Changing a minibinder against DEKNAAC102213, round by round

The target is DEKNAAC102213, a protein from the yeast Brettanomyces; the stretch used here may be only one domain of it.
Target sequence: MPRIATDNLTVNNLGIFNKITAPKEYSEKFIKECQESGDLCQYGYFEEVPVGVVVSKSFVPKNAKSPLGLAVVVLRVLEAYSKKFGLEDALLEYIEKLAVEKKHLHRVFLVLDKTDEWLIGHFKERGYEEGDVEGLEEGSEEGKVVLKRDLAN
The binder is a minibinder of 64 residues.
Starting binder: SRISRHEALPEFLLRYRNRPRLREVVRRRLLELVASGSEEELTEEEVEEERREMFREAAEIEEQ

The two are predicted to dock like this:
């Protein structure tokens, strides 16, 4: 079994972000904000080599006074490492534990590309359900679907 | 036939679990591959050549 781990972005490893998410490219500003968000963003490592990334943020619904949950707005793993080493699960499990254990939030939202049928099906089997989420701008973009899951205690 | 370097280098990491210096060389090359964004494909001969180069590098590290 290969060793899989997650860790925060650092100022010294930001250049790899767009290599992992290719062909999608994110601005330097967005990537820097991800690094500054600390534990909300993680690289996923295959044998200590970064090959995946997850970006989450707090989601505050319209007219709410506090966050409802964490929204995962980027979840990418390089194709050669995707779907076979559990990297997607490790990245999402990290965010779910972060939500419950450190942020005391009990819902996670996933914003996925509608065309990523395998990943959508995979996380539906994990307990995520499709649902409209008003106010989550990334989920309102063309070609996106939002999945959500309530996390128990 | 040809295989991706993204398939060859991970296989070396899994094959050589008990060879820490060799694993460090392979890991470094894999990191460089990821950082470059390259989609290199290699013949079996080229894979074997890269394997020999990595063994040579690991041996040089041991001698330092």
């Amino acid at each position: 079994m290969p060793r899989i781990a997650t860790d925060n972005l650092t100022v010294n490893n930001l250049g790899i972000f767009n290599k992992i998410t290719a062909p999608k490219e994110y601005s330097e500003k967005f990537i820097k904000e991800c690094q500054e968000s600390g534990d909300l963003c993680q690289y996923g490592y295959f044998e200590e080599v970064p090959v995946g990334v997850v970006v989450s943020k707090s989601f505050v619904p319209k007219n709410a006074k506090s966050p409802l949950g964490l929204a995962v707005v980027v979840l990418r793993v390089l194709e050669a490492y995707s779907k076979k080493f559990g990297l997607e699960d490790a990245l999402l499990e990290y965010i779910e534990k972060l939500a419950v254990e450190k942020k005391h939030l009990h819902r996670v939202f996933l914003v996925l590309d509608k065309t990523d049928e395998w990943l959508i099906g995979h996380f539906k089997e994990r307990g995520y359900e499709e649902g409209d989420v008003e106010g989550l701008e990334e989920g309102s973009e063309e070609g996106k679907v939002v999945l959500k899951r309530d996390l128990a205690n | 036939s040809r295989i991706s370097r993204h398939e060859a280098l991970p296989e070396f990491l899994l094959r050589y679990r008990n060879r820490p210096r060799l694993r460090e060389v392979v890991r470094r090359r894999l990191l460089e591959l990821v950082a470059s964004g390259s989609e290199e494909e290699l013949t079996e001969e080229e894979v074997e050549e890269e394997r020999r180069e990595m063994f040579r590098e690991a041996a040089e590290i041991e001698e330092q």

Where does the starting binder sit? Its first two helices face a patch of the target that is greasy in the middle and charged at one edge. The greasy part includes Ile16, Phe46, Val49, Pro50, Leu78, Ala80 and Tyr81 of the target; the charged edge is target Glu47 and Glu48. On the binder, His6, Pro10, Leu13 and Leu14 reach over from helix 1, and Arg23, Arg27, Leu30, Leu31 and Val34 from helix 2, with Arg17 in the loop between.

How far can the answers be trusted? Every structure and every binding outcome below comes from computer modelling, not from an experiment. Each round is compared with the reference, the best design so far.

How does R17I/L31I/A35R alter the way the binder recognises the target? In the reference, binder Arg17 hydrogen-bonds to the backbone of target Met1 and pairs with target Glu47. Binder Leu31 packs against target Pro50, and Ala35 lies at the fringe near target Ile16 and Lys19.

Prediction: recognition worsens, and the reference stays. Ile17 only grazes Glu47, Ile31 rests on target Val49 instead of Pro50, and Arg35 stays at the fringe. One possible reason is that Arg35 brings positive charge towards Lys19, also positive, but the three mutations cannot be separated.

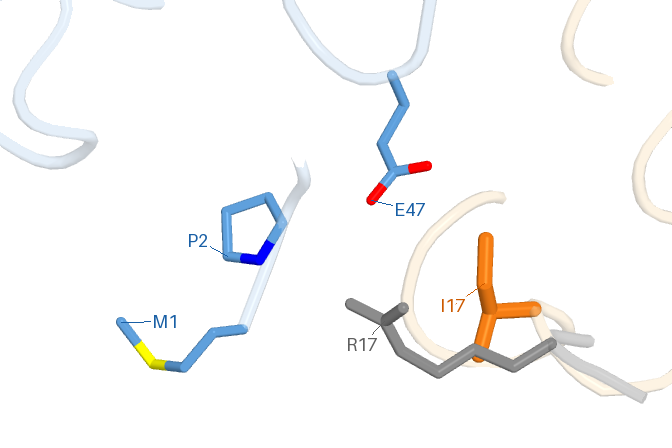
R17I, with the old side chain in gray, the new one in orange and target Met1, Pro2 and Glu47 in blue. These views use one predicted model apiece and draw its polar contacts as dashes; some don't hold up in repeat predictions, and the text doesn't count them.

Might the L30S/L31N/G37A variant be expected to bind the target more poorly? Binder Leu30 packs on target Val49 and Leu31 on target Pro50, both from helix 2. Gly37, in the loop after it, just reaches target Lys19.

Prediction: yes, much poorer binding is expected, and the reference stays. The model finds no reliable placement for this variant, so no new contacts can be described. Small polar side chains probably suit greasy Val49 and Pro50 less well than leucine does.

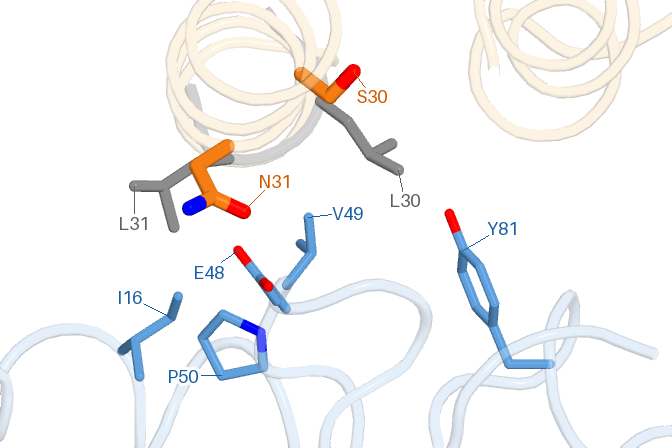
L30S and L31N laid onto the earlier design's pose, near target Ile16, Glu48, Val49, Pro50 and Tyr81.

quick q: does L31F make the binder bind the target better? Here binder Leu31, which packs on target Pro50, is changed alone.

Prediction: no, binding stays about the same, and the reference stays. Phe31 still packs on Pro50. Around it, binder Arg23 gains a salt bridge with target Glu48, while Arg17 loses its pairing with Glu47 and Arg27 its pairing with Glu48 and its packing on Val49. Phenylalanine is greasy like leucine, which may be why the swap is tolerated.

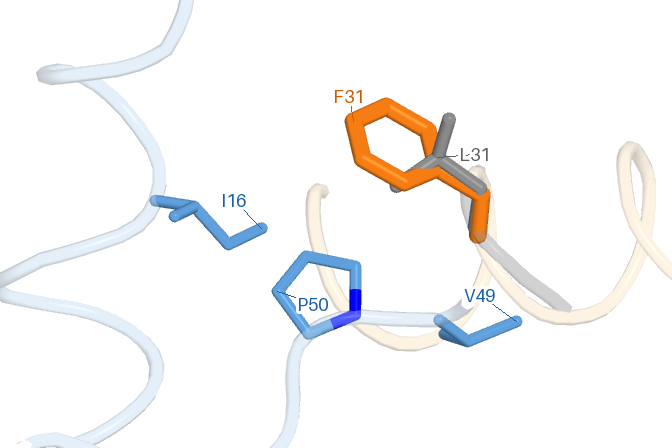
L31F beside target Ile16, Val49 and Pro50.

How does L31M/A35I/S36T alter the way the binder recognises the target? Leu31 packs on target Pro50, Ala35 lies near target Ile16 and Lys19, and Ser36 makes slight contact with Lys19.

Prediction: recognition worsens by a large margin, so the reference stays. Yet Met31 still packs on Pro50, and Ile35 and Thr36 keep the light contacts of the residues they replace. Binder Arg27 does lose its hold on target Glu48, but that salt bridge also went missing with L31F, at no clear cost. The contacts do not explain so large a drop.

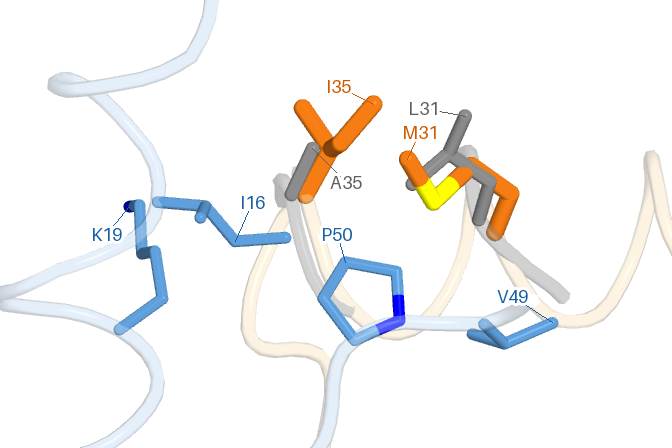
L31M and A35I beside target Ile16, Lys19, Val49 and Pro50.

Might the L30A/L31S/A35V variant be expected to bind the target more poorly? Leu30 and Leu31 of the binder cover target Val49 and Pro50, and Ala35 sits at the edge near target Ile16 and Lys19.

Prediction: yes, far poorer binding is expected, and the reference stays. Again the model cannot settle on a placement. Alanine and serine offer much less greasy surface than leucine, which may leave Val49 and Pro50 poorly covered.

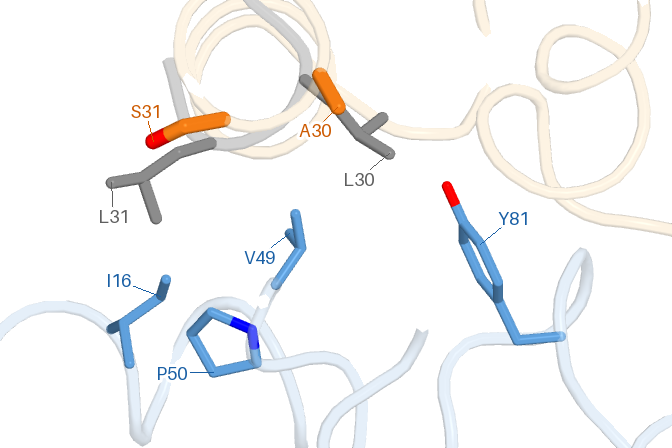
L30A and L31S laid onto the earlier design's pose, near target Ile16, Val49, Pro50 and Tyr81.

quick q: does P10I/R27H/L30I make the binder bind the target better? Binder Pro10 packs on target Phe46 and Tyr81. Arg27 hydrogen-bonds to the backbone of target Glu47, packs on Glu48 and Val49, and forms a salt bridge with Glu48. Leu30 packs on Val49.

Prediction: no, it binds far worse, and the reference stays. No trustworthy placement emerges. Histidine is mostly uncharged near neutral pH, so it may answer Glu48 less well than arginine, though this round cannot say which mutation does the harm.

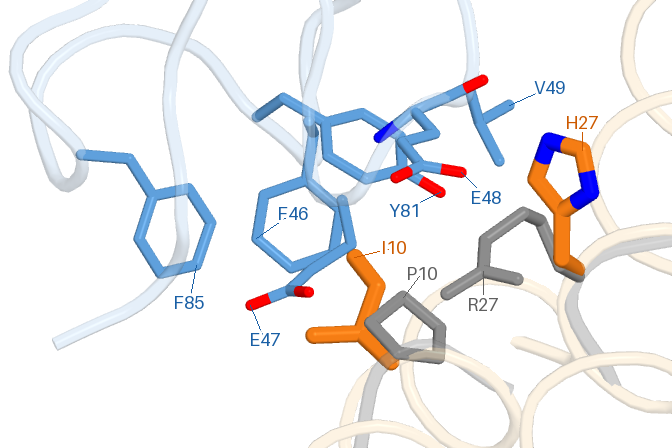
P10I and R27H laid onto the earlier design's pose, near target Phe46, Glu47, Glu48, Val49, Tyr81 and Phe85.

How does R27K alter the way the binder recognises the target? This tests Arg27 alone, with its salt bridge to target Glu48, its hydrogen bond to the backbone of Glu47 and its packing on Glu48 and Val49.

Prediction: recognition is essentially unchanged, and the reference stays. Lys27 still packs on Glu48 and pairs with it, but gives up the hydrogen bond to Glu47 and the packing on Val49. Keeping a positive charge opposite Glu48 is probably what matters most here.

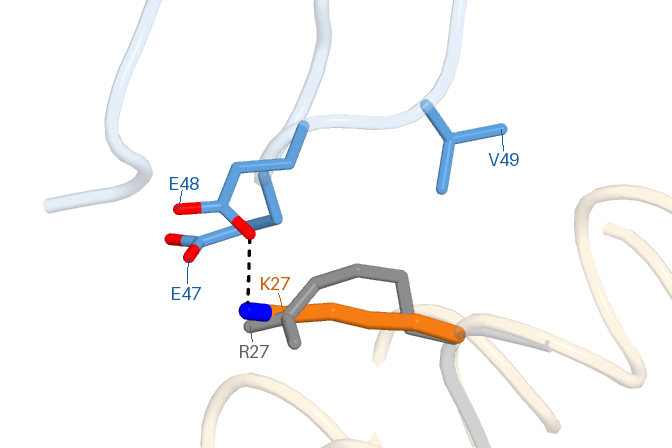
R27K beside target Glu47, Glu48 and Val49.

Might the L14M/V34E/S36I variant be expected to bind the target more poorly? Binder Leu14 packs on target Pro2, Val34 on target Ile16 and Leu78, and Ser36 only just meets target Lys19.

Prediction: yes, far poorer binding is expected, and the reference stays. The model offers no dependable placement. The likeliest culprit is Glu34, which would put a negative charge against greasy Ile16 and Leu78, but its two companions are not ruled out.

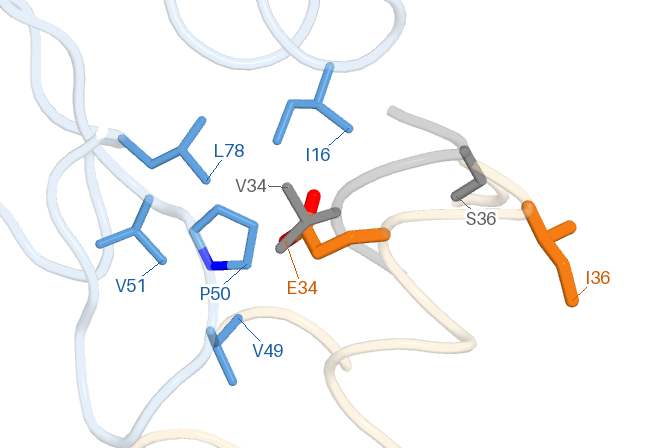
V34E and S36I near target Ile16, Val49, Pro50, Val51 and Leu78.

quick q: does P10I make the binder bind the target better? Pro10, in helix 1, packs on target Phe46 and Tyr81, and is now changed alone.

Prediction: yes, binding goes up by a large margin, and the P10I design becomes the reference. Ile10 packs on Phe46 and Tyr81 and also on target Ala80 and Phe85. This comes despite the loss of Arg17's contacts with Met1 and Glu47 and Arg27's packing on Glu48. Broader greasy contact is the probable reason.

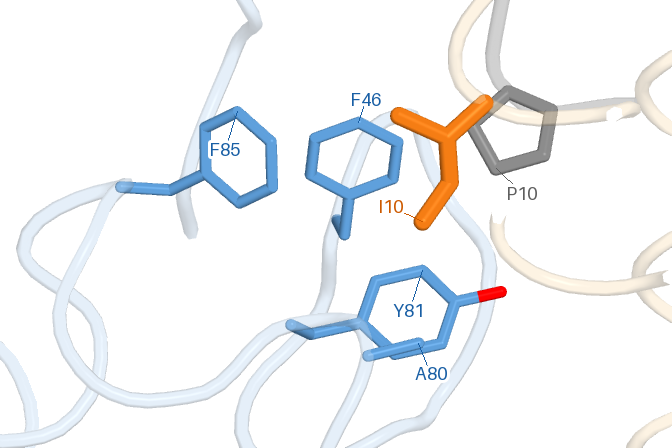
P10I beside target Phe46, Ala80, Tyr81 and Phe85.

How does A35E alter the way the binder recognises the target? Ala35 of the binder has only slight contact with target Ile16 and Lys19.

Prediction: recognition is about the same, so the reference stays. Glu35 now packs on Ile16, and neighbouring Val34 gains contact with target Val49. No salt bridge with Lys19 appears, which may be why the extra charge brings no clear gain.

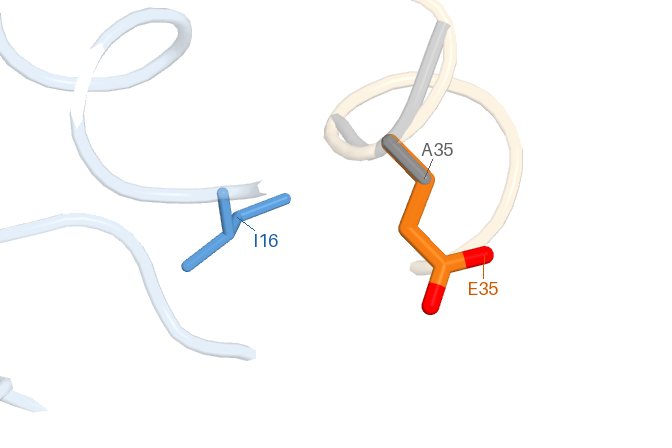
A35E beside target Ile16.

Might the I10Y/E39R/V47A variant be expected to bind the target more poorly? Ile10 packs on target Phe46, Ala80, Tyr81 and Phe85. Binder Glu39, in the loop after helix 2, and binder Val47, in helix 3, have no lasting contact with the target.

Prediction: no; it should bind better, and all three mutations carry forward into the new reference. Tyr10 keeps the packing of Ile10 and adds hydrogen bonds to the backbone of Ala80 and to target Lys84. Arg39 skims target Lys19, Ala22 and Leu78, while Ala47 touches nothing. Elsewhere, binder Glu7 pairs with Lys84 and Leu14 gains Phe46 and Glu47, though Val34 loses Leu78. Tyrosine joins an aromatic ring to a polar hydroxyl, which probably suits this spot, but the gain belongs to the set.

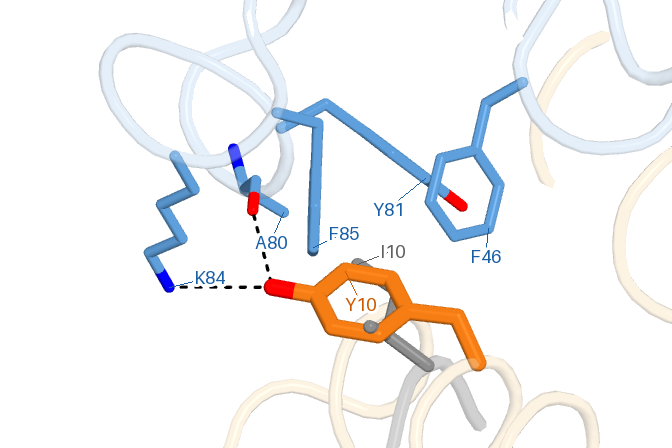
I10Y beside target Phe46, Ala80, Tyr81, Lys84 and Phe85.

quick q: does H6W/Y10F/G37D make the binder bind the target better? Binder His6 packs on target Ala80 and Tyr81 and hydrogen-bonds to Tyr81. Tyr10 has the contacts just described, and Gly37 lies close to target Lys19.

Prediction: no, it binds far worse, and the reference stays. The whole binder shifts. Trp6 now packs on target Ile16 and Lys19, Phe10 on Val51, Leu78 and Tyr81, and Asp37 on nothing. The backbone of Phe10 hydrogen-bonds to Tyr81, but the salt bridge between Glu7 and Lys84 is gone. Phenylalanine has no hydroxyl to replace Tyr10's hydrogen bonds, which may contribute.

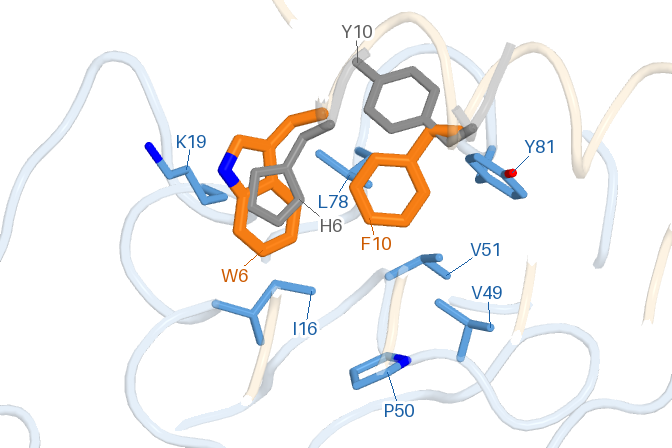
H6W and Y10F, with the old binder laid onto the new pose, near target Ile16, Lys19, Val49, Pro50, Val51, Leu78 and Tyr81.

How does R17H alter the way the binder recognises the target? In the reference, Arg17 hydrogen-bonds to the backbone of target Met1 and forms a salt bridge with target Glu47.

Prediction: recognition is much the same, and the reference stays. His17 keeps no steady contact with the target. Binder Arg23 also pairs with Glu47, which may soften the loss of one positive charge.

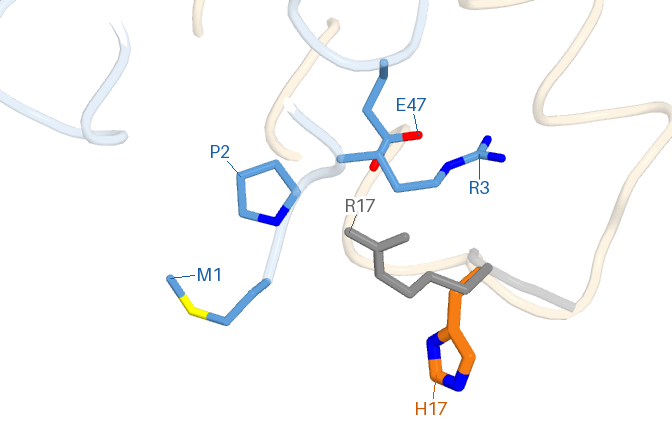
R17H near target Met1, Pro2, Arg3 and Glu47.

Might the L13Y/L30D/A35K variant be expected to bind the target more poorly? Binder Leu13 packs on target Glu47, Leu30 packs on target Val49, and Ala35 remains at the fringe near Ile16 and Lys19.

Prediction: yes, much poorer binding is expected, and the reference stays. The model gives no placement worth reading in detail. Asp30 would set a negative charge against greasy Val49, a plausible cause, though the round does not isolate it.

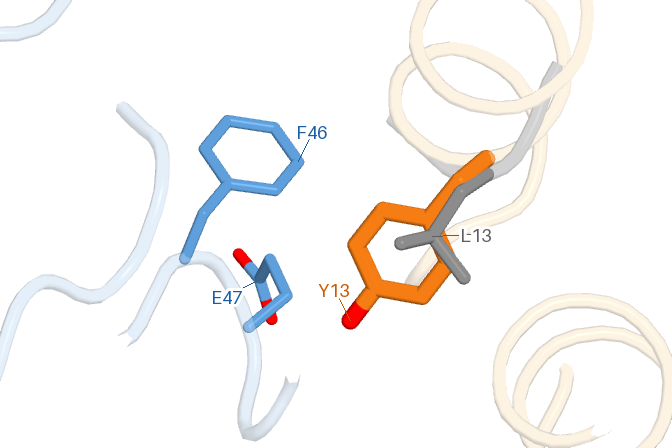
L13Y laid onto the earlier design's pose, near target Phe46 and Glu47.

quick q: does R23A make the binder bind the target better? Arg23, in helix 2, forms a salt bridge with target Glu47.

Prediction: no, binding stays about the same, and the reference stays. Ala23 has no steady contact with the target. Binder Arg17 still pairs with Glu47, so that charge is probably not left unanswered.

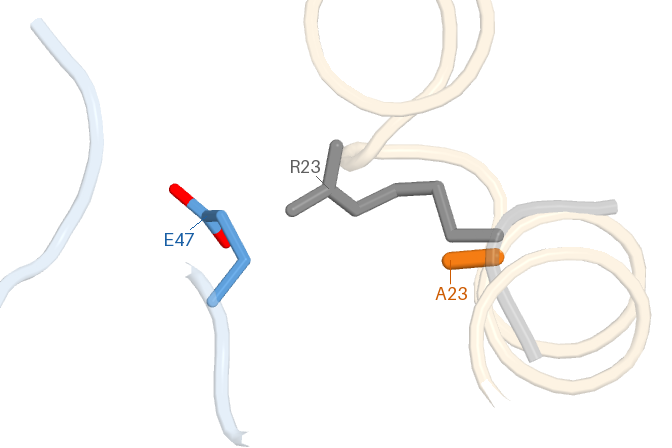
R23A beside target Glu47.

How does Y10I/L31Q/R39E alter the way the binder recognises the target? Tyr10 packs on target Phe46, Ala80, Tyr81 and Phe85 and hydrogen-bonds to the backbone of Ala80 and to Lys84. Leu31 packs on target Val49 and Pro50, and Arg39 skims Lys19, Ala22 and Leu78.

Prediction: recognition worsens, and the reference stays. Ile10 keeps the packing but not the hydrogen bonds, and Glu7 loses its pairing with Lys84. Gln31 hydrogen-bonds to the backbone of target Glu48 and packs on Val49, but no longer on Pro50; Glu39 touches nothing. Losing the tyrosine hydroxyl may explain part of the drop, but the mutations came together.

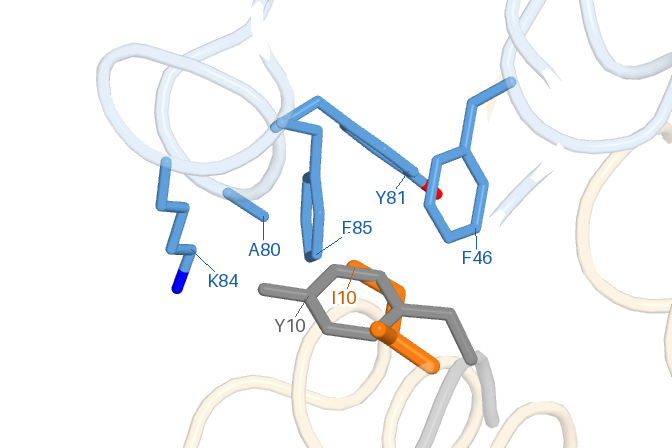
Y10I beside target Phe46, Ala80, Tyr81, Lys84 and Phe85.

Might the H6R variant be expected to bind the target more poorly? His6, near the start of helix 1, packs on target Ala80 and Tyr81 and hydrogen-bonds to Tyr81.

Prediction: yes, far poorer binding is expected from this one mutation, and the reference stays. The model loses its confident placement. Arginine is longer and fully charged, and probably fits less well than histidine's compact ring against Ala80 and Tyr81.

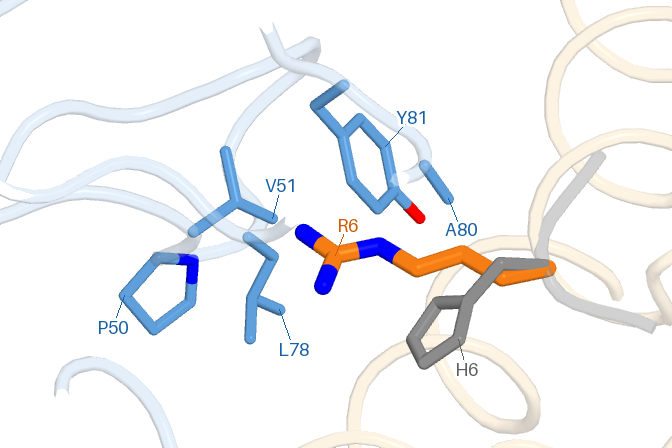
H6R laid onto the earlier design's pose, near target Pro50, Val51, Leu78, Ala80 and Tyr81.

quick q: does S36F make the binder bind the target better? Ser36, at the end of helix 2, makes only light contact with target Lys19.

Prediction: no, it binds worse, and the reference stays. Phe36 finds no steady partner on the target. Val34 picks up target Leu78, but Arg27 loses its packing on target Glu48. A large greasy side chain with nothing to pack on is a likely burden.

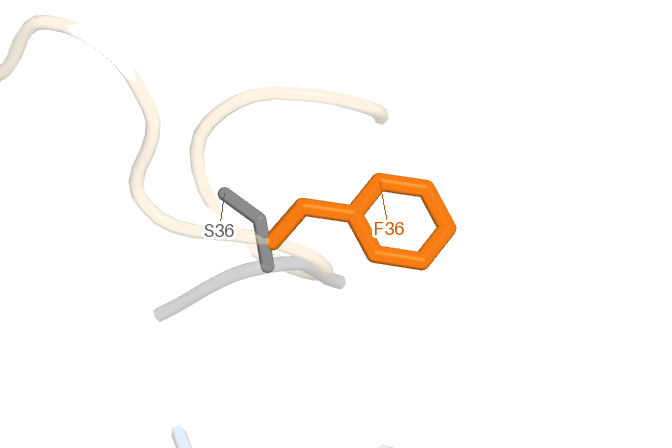
S36F, with no target residue close enough to be drawn.

How does L31I/G37P/R39P alter the way the binder recognises the target? Leu31 packs on target Val49 and Pro50, Gly37 lies near target Lys19, and Arg39 skims Lys19, Ala22 and Leu78.

Prediction: recognition worsens greatly, and the reference stays. No reliable placement is found. Proline is rigid, so two of them may disturb the loop after helix 2, although L31I could also contribute.

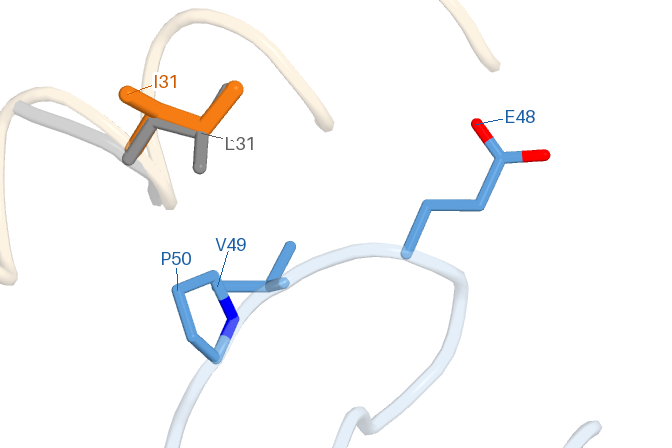
L31I laid onto the earlier design's pose, near target Glu48, Val49 and Pro50.

Which design comes out best overall? It is the one from the I10Y/E39R/V47A round, which differs from the start by P10Y/E39R/V47A and is predicted to bind far better.
Best binder: SRISRHEALYEFLLRYRNRPRLREVVRRRLLELVASGSREELTEEEAEEERREMFREAAEIEEQ

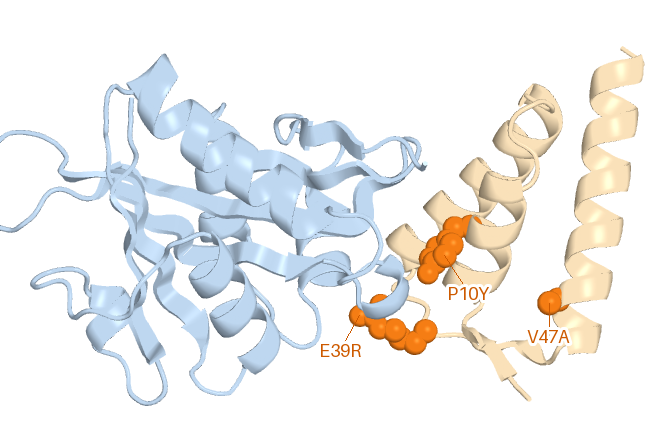
The whole final complex, with the target in pale blue, the binder in pale orange and the side chains that differ from the start as orange spheres.

What does this target want from a binder? The predictions favor a helix 1 that covers target Phe46, Ala80, Tyr81 and Phe85. Position 10 matters most: isoleucine is far better than proline there by itself, and tyrosine, which adds hydrogen bonds, belongs to the best design, though its share of that gain is not isolated. Histidine is favored at position 6, where arginine alone is very costly and tryptophan appears only in a failed set.

What belongs on helix 2? Greasy side chains at 30, 31 and 34 suit target Val49, Pro50 and Ile16. Phenylalanine is tolerated at 31, while polar or charged residues at these three positions appear only in losing sets. Being greasy is no guarantee, since isoleucine and methionine at 31 also sit in losing sets. Position 27 favors a positive charge facing target Glu48, and lysine serves about as well as arginine.

Where is there freedom, and where is care needed? Arg17 and Arg23 can each be replaced alone at little predicted cost, but losing both at once is untested. Glutamate is tolerated at 35, whereas lysine and arginine there, near target Lys19, appear only in losing sets. It seems best to avoid a bulky greasy residue at 36, and to be wary of changing Gly37 or placing proline in its loop, though no round tests those loop changes alone.